Sequence changes in a minibinder modelled against a cyanobacterial OGFr domain protein

A binder at this site must cover aromatic and aliphatic side chains that lie among charged and hydrogen-bonding groups, each of which needs either a partner or continued access to water. The target is an opioid growth factor receptor (OGFr) conserved domain-containing protein from Cyanophyceae, and the binder is a helical protein of 63 residues. All structures and effects on binding are computed from a model's assessment of the interface, not measured.

Target sequence: MQENLSELLNFYAGTGTDHRGRRIEDVWSWSHEKLEQVHDFIQWIFPLPELSSFNPDAPILTVEDISSFRSSGKLKDRVLKSLDLMLDFYGFVRLEDKGDVKIVKSLNYENRIREWVTPYNHNFLRITRILKSIKLLGLSAYASKFFDALEVLYLEKQNIIGSVSFQYWKAAIEEV

Starting binder sequence: MTSAERRRLVRKIRKTVKSALDSGPSYSRIMDMVMEILYETGAYDEFEDSVEDLVDAILAERQ

Folding the sequences together gives this model.
Amino acid sequence: MQENLSELLNFYAGTGTDHRGRRIEDVWSWSHEKLEQVHDFIQWIFPLPELSSFNPDAPILTVEDISSFRSSGKLKDRVLKSLDLMLDFYGFVRLEDKGDVKIVKSLNYENRIREWVTPYNHNFLRITRILKSIKLLGLSAYASKFFDALEVLYLEKQNIIGSVSFQYWKAAIEEV
Amino acid sequence: MTSAERRRLVRKIRKTVKSALDSGPSYSRIMDMVMEILYETGAYDEFEDSVEDLVDAILAERQ
């Protein structure tokens, strides 16, 4: 038996695939249209430690995996590539200047939010997952900055997003 | 939520999704229908990280 690295570590390191045979670099190359059409990639790029009772093939983030992400600048940089992909999809952009991180509206913000800021939209749930996952993987500052941008959006679109989704976003970045 | 309540809710979601398949809805529409049920029943927190997996499992049950 050879147990060199977990599925998630291999996937994120670029040395393995997800359950569909896709490499993470393939996912990073997807258009907005592809990201909308495919729905089984999110648990691979923003993993959590909880078992899925509905998907036996879902990857599970172990304590050892979390330690590896938290201790590796290279792995964290690759998680940030996944974040940047989804930020762009949602209409945001990450800017860094001398260690200051900001997440702000992109030039495409208005066009993007027309697509996903609709009543009961499942992306409200995916955003909660993104925030929880990147915080867990050692990127709390980035989770906080993404939440700051989401708060601006929420103030503009409260009637569509609703307080329930917003409270889950807020809870996702709070200390336990 | 009790195990019995959770099973009842899963059955409701399954029935709703399968009934909707006759109209050929997109995956996004199906997800939004399920999200509405979870918001209205107050069960959002119960499934949060598993909702997409639940929907995928239901869709895989097709004959």
């Amino acid at each position: 038996m050879q147990e060199n690295l977990s599925e998630l570590l291999n996937f994120y390191a670029g040395t393995g695939t997800d359950h569909r045979g896709r490499r993470i670099e393939d996912v990073w190359s997807w258009s907005h249209e592809k990201l909308e059409q495919v729905h089984d990639f999110i648990q691979w790029i923003f993993p959590l430690p909880e078992l899925s009772s509905f998907n036996p093939d879902a990857p599970i983030l172990t304590v050892e995996d979390i330690s590896s992400f938290r201790s590796s600048g290279k792995l964290k940089d690759r998680v940030l590539k996944s974040l940047d992909l989804m930020l762009d999809f949602y209409g945001f952009v990450r800017l860094e200047d001398k260690g200051d991180v900001k997440i702000v509206k992109s030039l495409n913000y208005e066009n993007r939010i027309r697509e996903w800021v609709t009543p009961y939209n499942h992306n409200f749930l995916r955003i909660t997952r993104i925030l929880k996952s990147i915080k867990l993987l050692g990127l709390s500052a980035y989770a906080s900055k993404f939440f700051d941008a989401l708060e601006v959006l929420y103030l503009e679109k409260q009637n569509i997003i609703g307080s329930v989704s917003f409270q889950y976003w807020k809870a996702a970045i709070e200390e336990v | 939520m009790t195990s019995a309540e959770r099973r009842r809710l899963v059955r409701k979601i399954r029935k709703t999704v399968k009934s909707a398949l006759d109209s050929g809805p997109s995956y996004s529409r199906i997800m939004d229908m399920v999200m509405e049920i979870l918001y209205e029943t107050g069960a959002y927190d119960e499934f949060e990280d598993s909702v997409e997996d639940l929907v995928d499992a239901i869709l895989a049950e097709r004959q």

Initially, binder helix 2 lies against target Tyr120 and His122, helix 3 meets target Leu125 and Tyr168, and helix 4 reaches target Phe54 and Arg126. Each variant is made from, and compared with, the parent sequence, meaning the best binder up to that point.

The variant D32F/Y44V ranks worse than the starting sequence. In helix 2, binder Asp32 hydrogen bonds to the side chain and backbone of target His122, whereas phenylalanine can only rest against target Pro119 and Tyr120. In helix 3, the smaller Val44 still touches target Leu125 and Tyr168. The lost hydrogen bonds, including that from binder Ser28 to target Glu36, are a plausible cause, although the mutations are not separated.

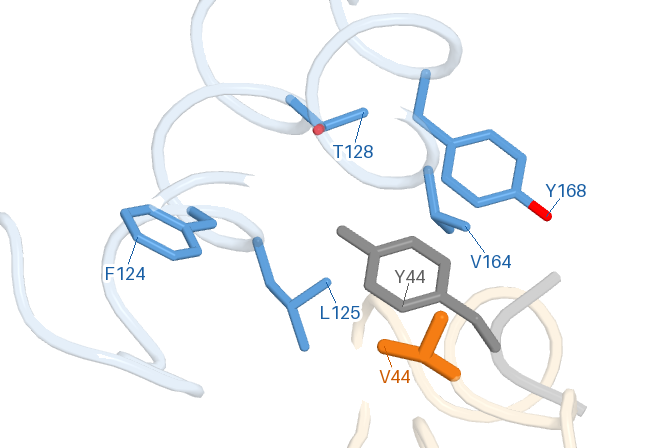
Y44V near target Leu125, Val164 and Tyr168, with the old side chain in gray, the new one in orange and target residues in blue. Only one of the repeated predictions is pictured each time, with dashes for its possible hydrogen bonds; the text follows the consensus of the predictions, so the two can differ.

Y39N with D53L is predicted to weaken binding greatly. Binder Tyr39 lies against target Tyr120 and Val164 and hydrogen bonds to Ser165, while binder Asp53 hydrogen bonds to target Gln43, Ser52 and Asn55. Asparagine offers less nonpolar surface, and leucine cannot satisfy that polar cluster. Either could matter, but the variant cannot be placed reliably on the target, so its contacts are unknown.

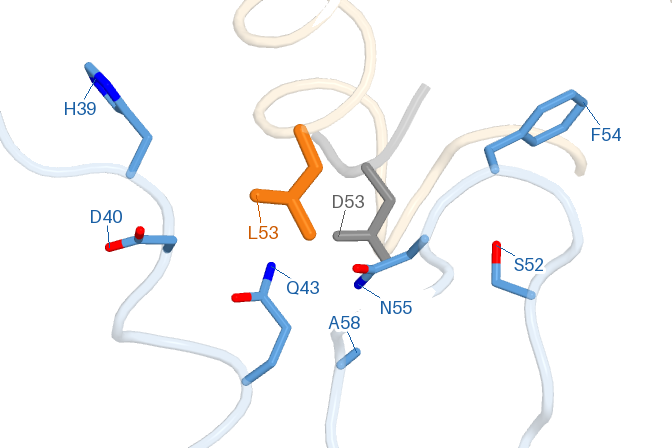
D53L among target Gln43, Ser52, Phe54 and Asn55.

E36Q, S50N and L54I together leave predicted affinity about the same. Binder Gln36 leans on target Tyr120 as the glutamate does, and binder Asn50 and Ile54 both stay against target Phe54. These conservative exchanges appear to be tolerated, but they are not carried forward.

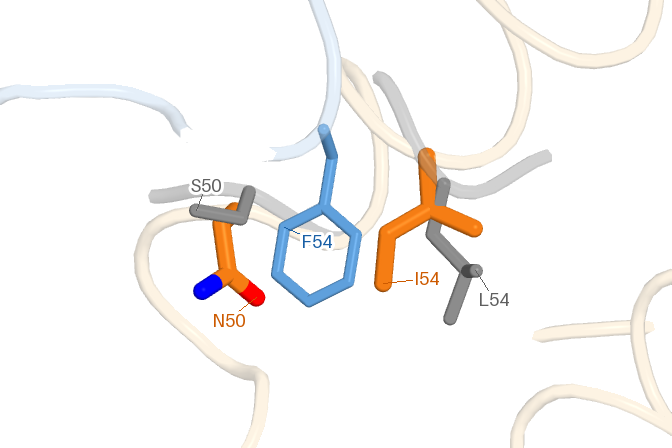
S50N and L54I beside target Phe54.

The combination M35S/E40S/V51L ranks level with the parent sequence, which is retained. Binder Met35 spans target Tyr120, His122 and Leu125; serine gives up that packing for a hydrogen bond to the Tyr120 backbone. Binder position 40 has no stable contact with either side chain, and Leu51, like valine, touches target Leu125. New polar contacts, including one from binder Tyr44 to target Thr128, may offset the lost packing.

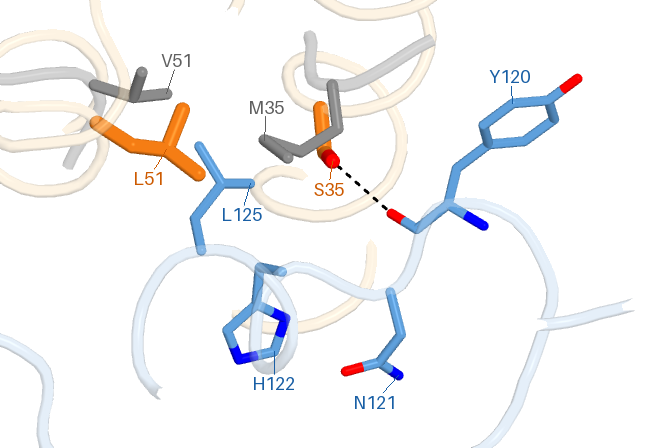
M35S and V51L with target Tyr120, Asn121, His122 and Leu125.

With R6M, M35E and D45N, predicted affinity decreases. In the parent sequence, Arg6 of helix 1 only grazes target Ser53 and Phe54, and binder Asp45 lies against target Tyr168. The variant has no dependable modelled orientation to compare. A charge in the largely nonpolar surroundings of binder Met35 could be costly to desolvate, but this is conjecture.

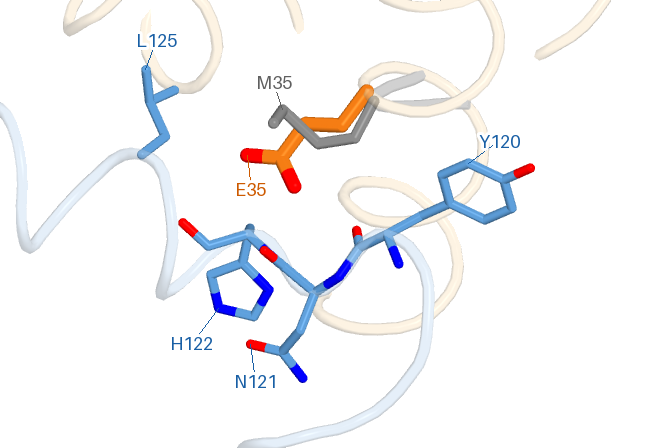
M35E, with the variant overlaid on the parent's pose, near target Tyr120, His122 and Leu125.

Y44T/D45L/L54I is expected to reduce affinity. Binder Thr44 hydrogen bonds to target Tyr168 but, unlike tyrosine, does not reach target Leu125. Binder Leu45 preserves both the packing and the backbone hydrogen bond to target Tyr168, and binder Ile54 stays on target Phe54. Since L54I also occurs in a neutral variant, suspicion falls on helix 3, perhaps on the loss of the ring at position 44.

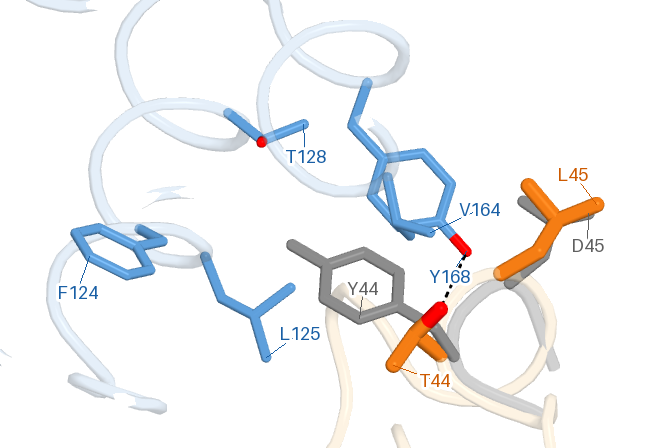
Y44T and D45L near target Leu125, Thr128 and Tyr168.

The modelled interaction gets weaker with D32L, D56T and A57L.

Binder Leu32 touches target Tyr120 and forfeits the aspartate's hydrogen bonds to His122. In helix 4, Thr56 loses the hydrogen bond to target His39, and Leu57 finds no lasting partner where alanine brushes target Phe54. Both nonpolar replacements of binder Asp32 thus accompany a decline and the loss of the bond from binder Ser28 to target Glu36, suggesting that the aspartate helps position helix 2.

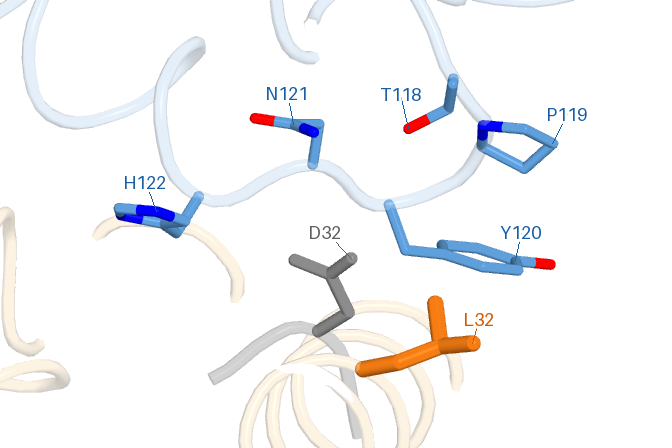
D32L beside target Tyr120, Asn121 and His122.

Y39M with E48L is predicted to strengthen binding greatly, and the variant becomes the parent sequence. In helix 3, binder Glu48 forms a salt bridge with target Lys132; leucine instead settles against target Leu125, Thr128 and Tyr168. Binder Met39 keeps the packing on target Tyr120 and Val164 without the hydrogen bond to Ser165. Covering this mostly nonpolar patch probably repays more than a salt bridge that competes with water, although Met39 may share the credit.

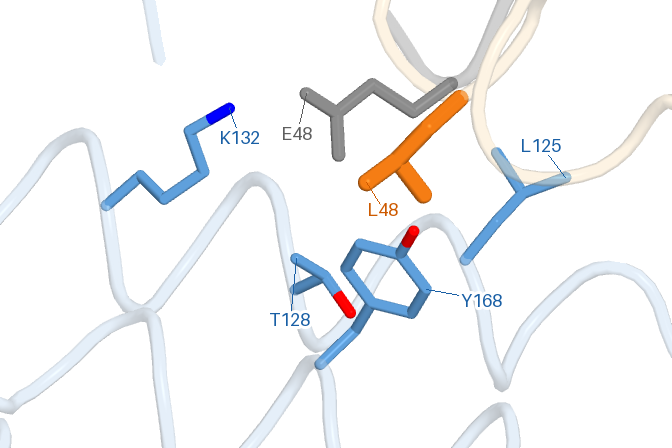
E48L among target Leu125, Thr128, Lys132 and Tyr168.

M35V and E36R, both in helix 2, increase predicted affinity and are carried forward. Binder Val35 retains contact with target Tyr120 and His122 but falls short of Asn121 and Leu125, which methionine reaches. Binder Arg36 lies on target Tyr120, as the glutamate does. The contacts do not explain the gain, though a cationic side chain may suit the aromatic ring better than an anionic one.

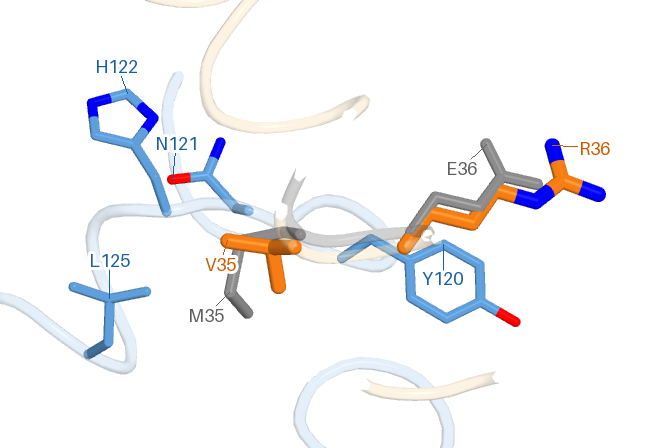
M35V and E36R near target Tyr120, His122 and Leu125.

The pair M31A/S50D ranks far worse. Binder Ala31 still touches target His122, but with only a methyl group in place of the long methionine chain. In the loop before helix 4, Asp50 stays on target Phe54 and adds a hydrogen bond to Ser53. Elsewhere, binder Ser28 and Asp49 lose hydrogen bonds to the target Glu36 backbone and Arg129, respectively. Thinner packing on target His122 is a reasonable, unproven explanation.

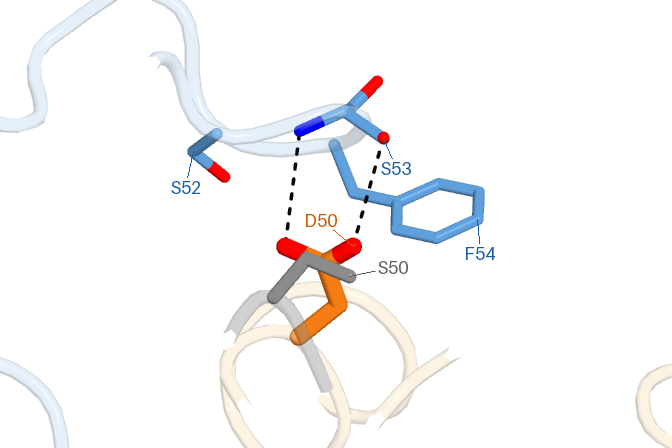
S50D beside target Ser52, Ser53 and Phe54.

With Y27H, R36L and L48Q, the modelled interaction gets much weaker. Binder His27 and Leu36 keep their predecessors' contacts with target His39 and Tyr120, respectively. Binder Gln48, however, touches only target Tyr168, leaving Leu125 and Thr128. This agrees with a preference for a nonpolar residue at position 48, without excluding effects of the other mutations.

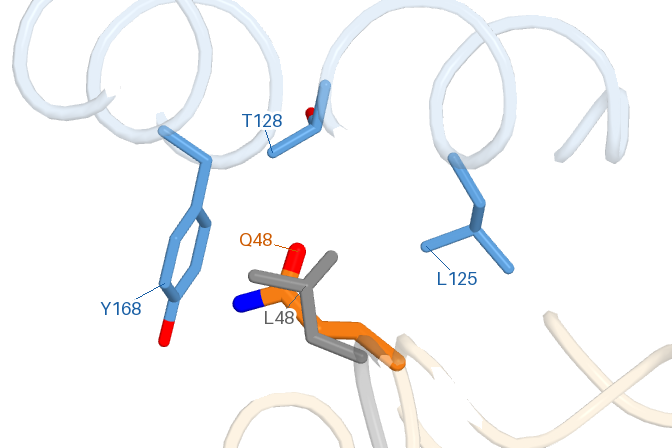
L48Q with target Leu125, Thr128 and Tyr168.

D49L and E52D make little difference to predicted affinity and are not kept. Binder Asp49 forms a salt bridge with target Lys132 but also lies near the like-charged target Glu50. Leucine removes both attraction and repulsion, which may cancel, and rests against target Leu48, Arg129 and Lys132. The shorter binder Asp52 maintains the salt bridge to target Arg126 and touches Ile42.

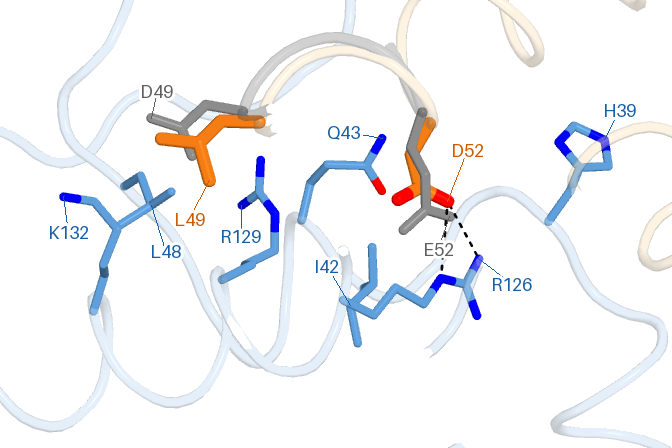
D49L and E52D near target Ile42, Leu48, Arg126, Arg129 and Lys132.

D45G/S50D/V51Y is expected to enhance affinity and becomes the parent sequence. Where valine touches only target Leu125, binder Tyr51 also lies against target His122 and hydrogen bonds to its backbone. Binder Asp50 bonds to the side chain and backbone of target Ser53, a residue that binder Arg6 now engages too, while Gly45 largely withdraws from target Tyr168. No mutation can be credited alone. S50D is evidently compatible with improvement, however, which points toward M31A in the earlier decline.

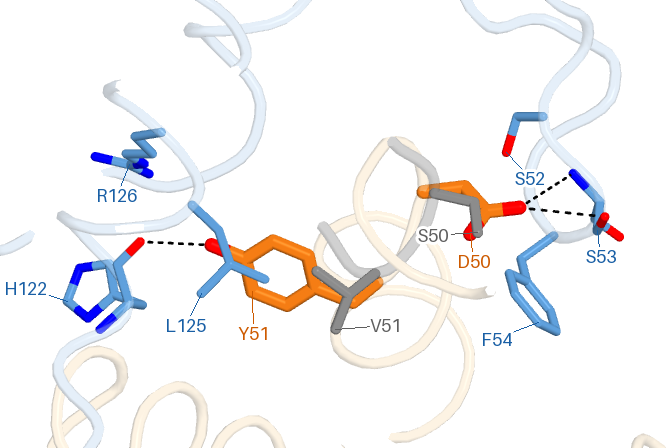
S50D and V51Y with target Ser53, Phe54, His122 and Leu125.

Y44F together with D53Y sharply decreases predicted affinity. Binder Phe44 preserves packing on target Leu125, Val164 and Tyr168 but lacks the hydroxyl that bonds to target Ser165 in the parent. Binder Tyr53 spreads over target Asp40, Gln43, Ser52, Asn55 and Ala58 without the aspartate's hydrogen bonds to Gln43 and Ser52. Broader contact apparently fails to replace specific polar bonds, consistent with the result for the variant containing D53L.

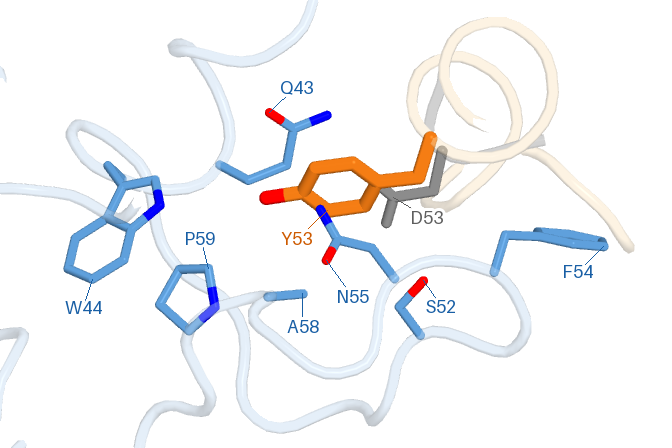
D53Y among target Gln43, Ser52, Asn55 and Ala58.

The variant S28G/D49L ranks about the same, so the parent sequence stands. Glycine removes the hydrogen bonds from binder Ser28 to target Glu36. Binder Leu49 gives up the salt bridge to target Lys132 but keeps its backbone bond to Arg129, and binder Tyr51 loses contact with target His122. None of the lost interactions seems essential in this setting.

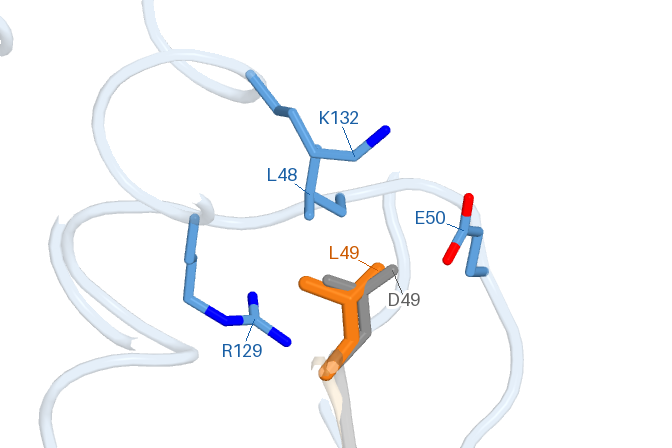
D49L near target Leu48, Glu50, Arg129 and Lys132.

Combining S28G, M31A and E52D is expected to reduce affinity substantially. Binder Gly28 again leaves target Glu36, and binder Asp52 pairs with both target Arg126 and Arg129. Binder Ala31 still touches target His122, while binder Leu48 loses contact with target Leu125. S28G and E52D each occur in neutral variants, whereas both variants containing M31A fall steeply, so the missing bulk of Met31 is the likeliest cause.

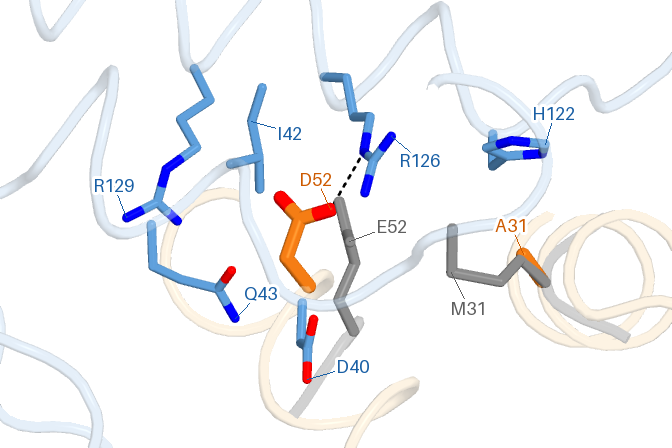
E52D and M31A with target Ile42, His122, Arg126 and Arg129.

With Y27L, Y51H and E52D, the modelled interaction is essentially unchanged in strength, and the mutations are not adopted. Binder Leu27 takes over the packing on target His39, and binder His51 keeps target Leu125 but loses His122. Binder Asp52 preserves the salt bridge to target Arg126. A new salt bridge from binder Arg29 to target Glu36 may help offset the losses, which include the bonds from binder Asp50 to target Ser53.

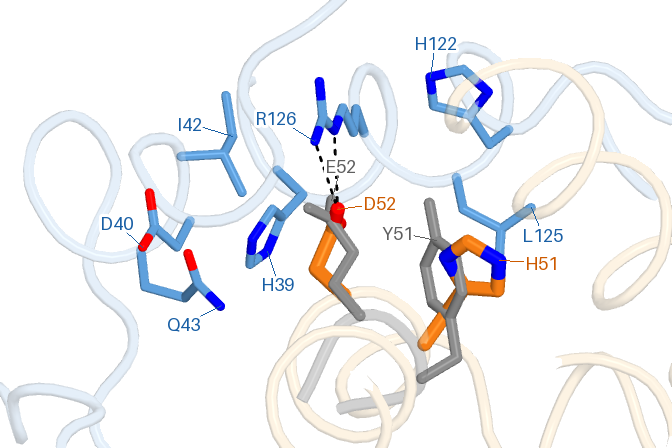
E52D and Y51H near target Ile42, His122, Leu125 and Arg126.

Y27L and Y51H without E52D also rank level with the parent sequence and do not replace it. Binder Leu27 and His51 again meet target His39 and Leu125, respectively, and the salt bridge from binder Arg29 recurs. Comparison with the preceding variant isolates E52D and indicates that either acidic residue serves at position 52 in this background.

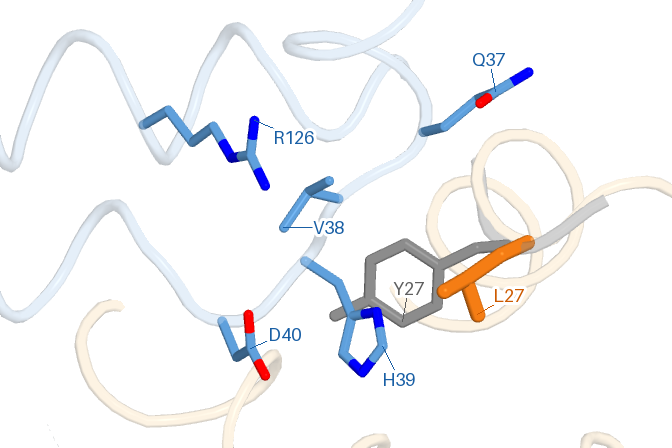
Y27L beside target Val38, His39 and Asp40.

E52N with L54Q is predicted to weaken binding markedly. Binder Asn52 loses the salt bridge to target Arg126 and only skims its surroundings, while binder Gln54 remains against target Phe54 with a more polar side chain. Because the similarly sized aspartate is tolerated at position 52, loss of charge is a likely cause, although L54Q may contribute.

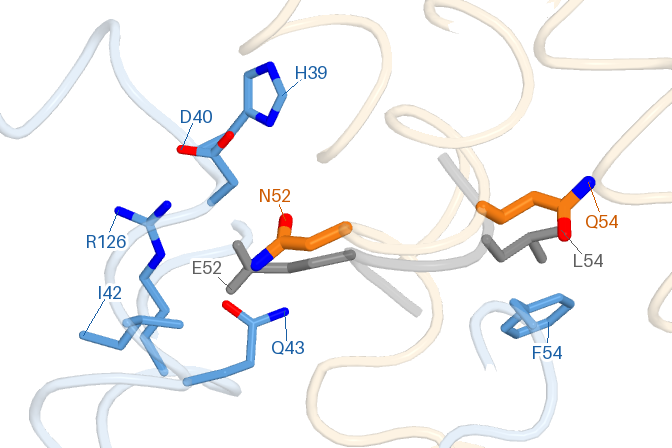
E52N and L54Q with target Ile42, Gln43, Phe54 and Arg126.

The best design overall is the D45G/S50D/V51Y variant, which also inherits Y39M, E48L, M35V and E36R. It ranks far better than the starting sequence, and its interface is predicted with confidence.

Final binder sequence: MTSAERRRLVRKIRKTVKSALDSGPSYSRIMDMVVRILMETGAYGEFLDDYEDLVDAILAERQ

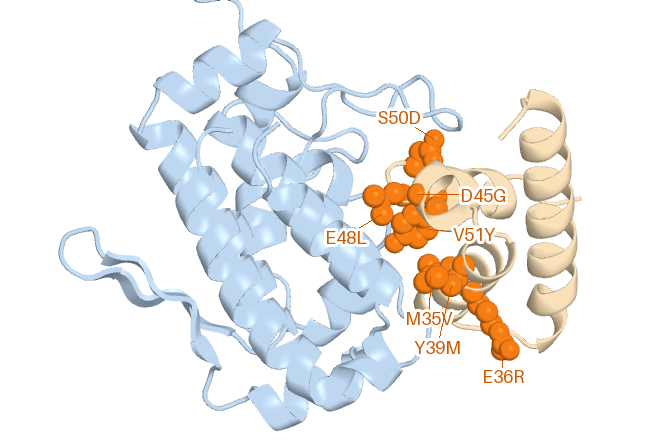
The final complex, with the target in pale blue, the binder in pale orange and side chains that differ from the start as orange spheres.

The predictions favor nonpolar coverage of the target surface running from Tyr120 and His122 across Leu125 to Val164 and Tyr168, although most assignments rest on combined mutations. On the binder, this means leucine at 48, the bulk of methionine at 31, methionine at 39 and tyrosine at 44. Binder Val35, Arg36, Gly45, Asp50 and Tyr51 accompany further gains. Around this core, the predictions favor binder carboxylates with defined partners: Asp32 for target His122, Asp53 for target Gln43 and Ser52, and glutamate or aspartate at 52 for target Arg126. Binder Phe47 and Leu54 cover target Phe54, while binder positions 27, 28 and 49 appear more permissive. The changes to avoid, on this computed evidence, are shrinking binder residue 31 or 44, making 48 polar, neutralizing 52, and replacing Asp32 or Asp53 with nonpolar or aromatic side chains.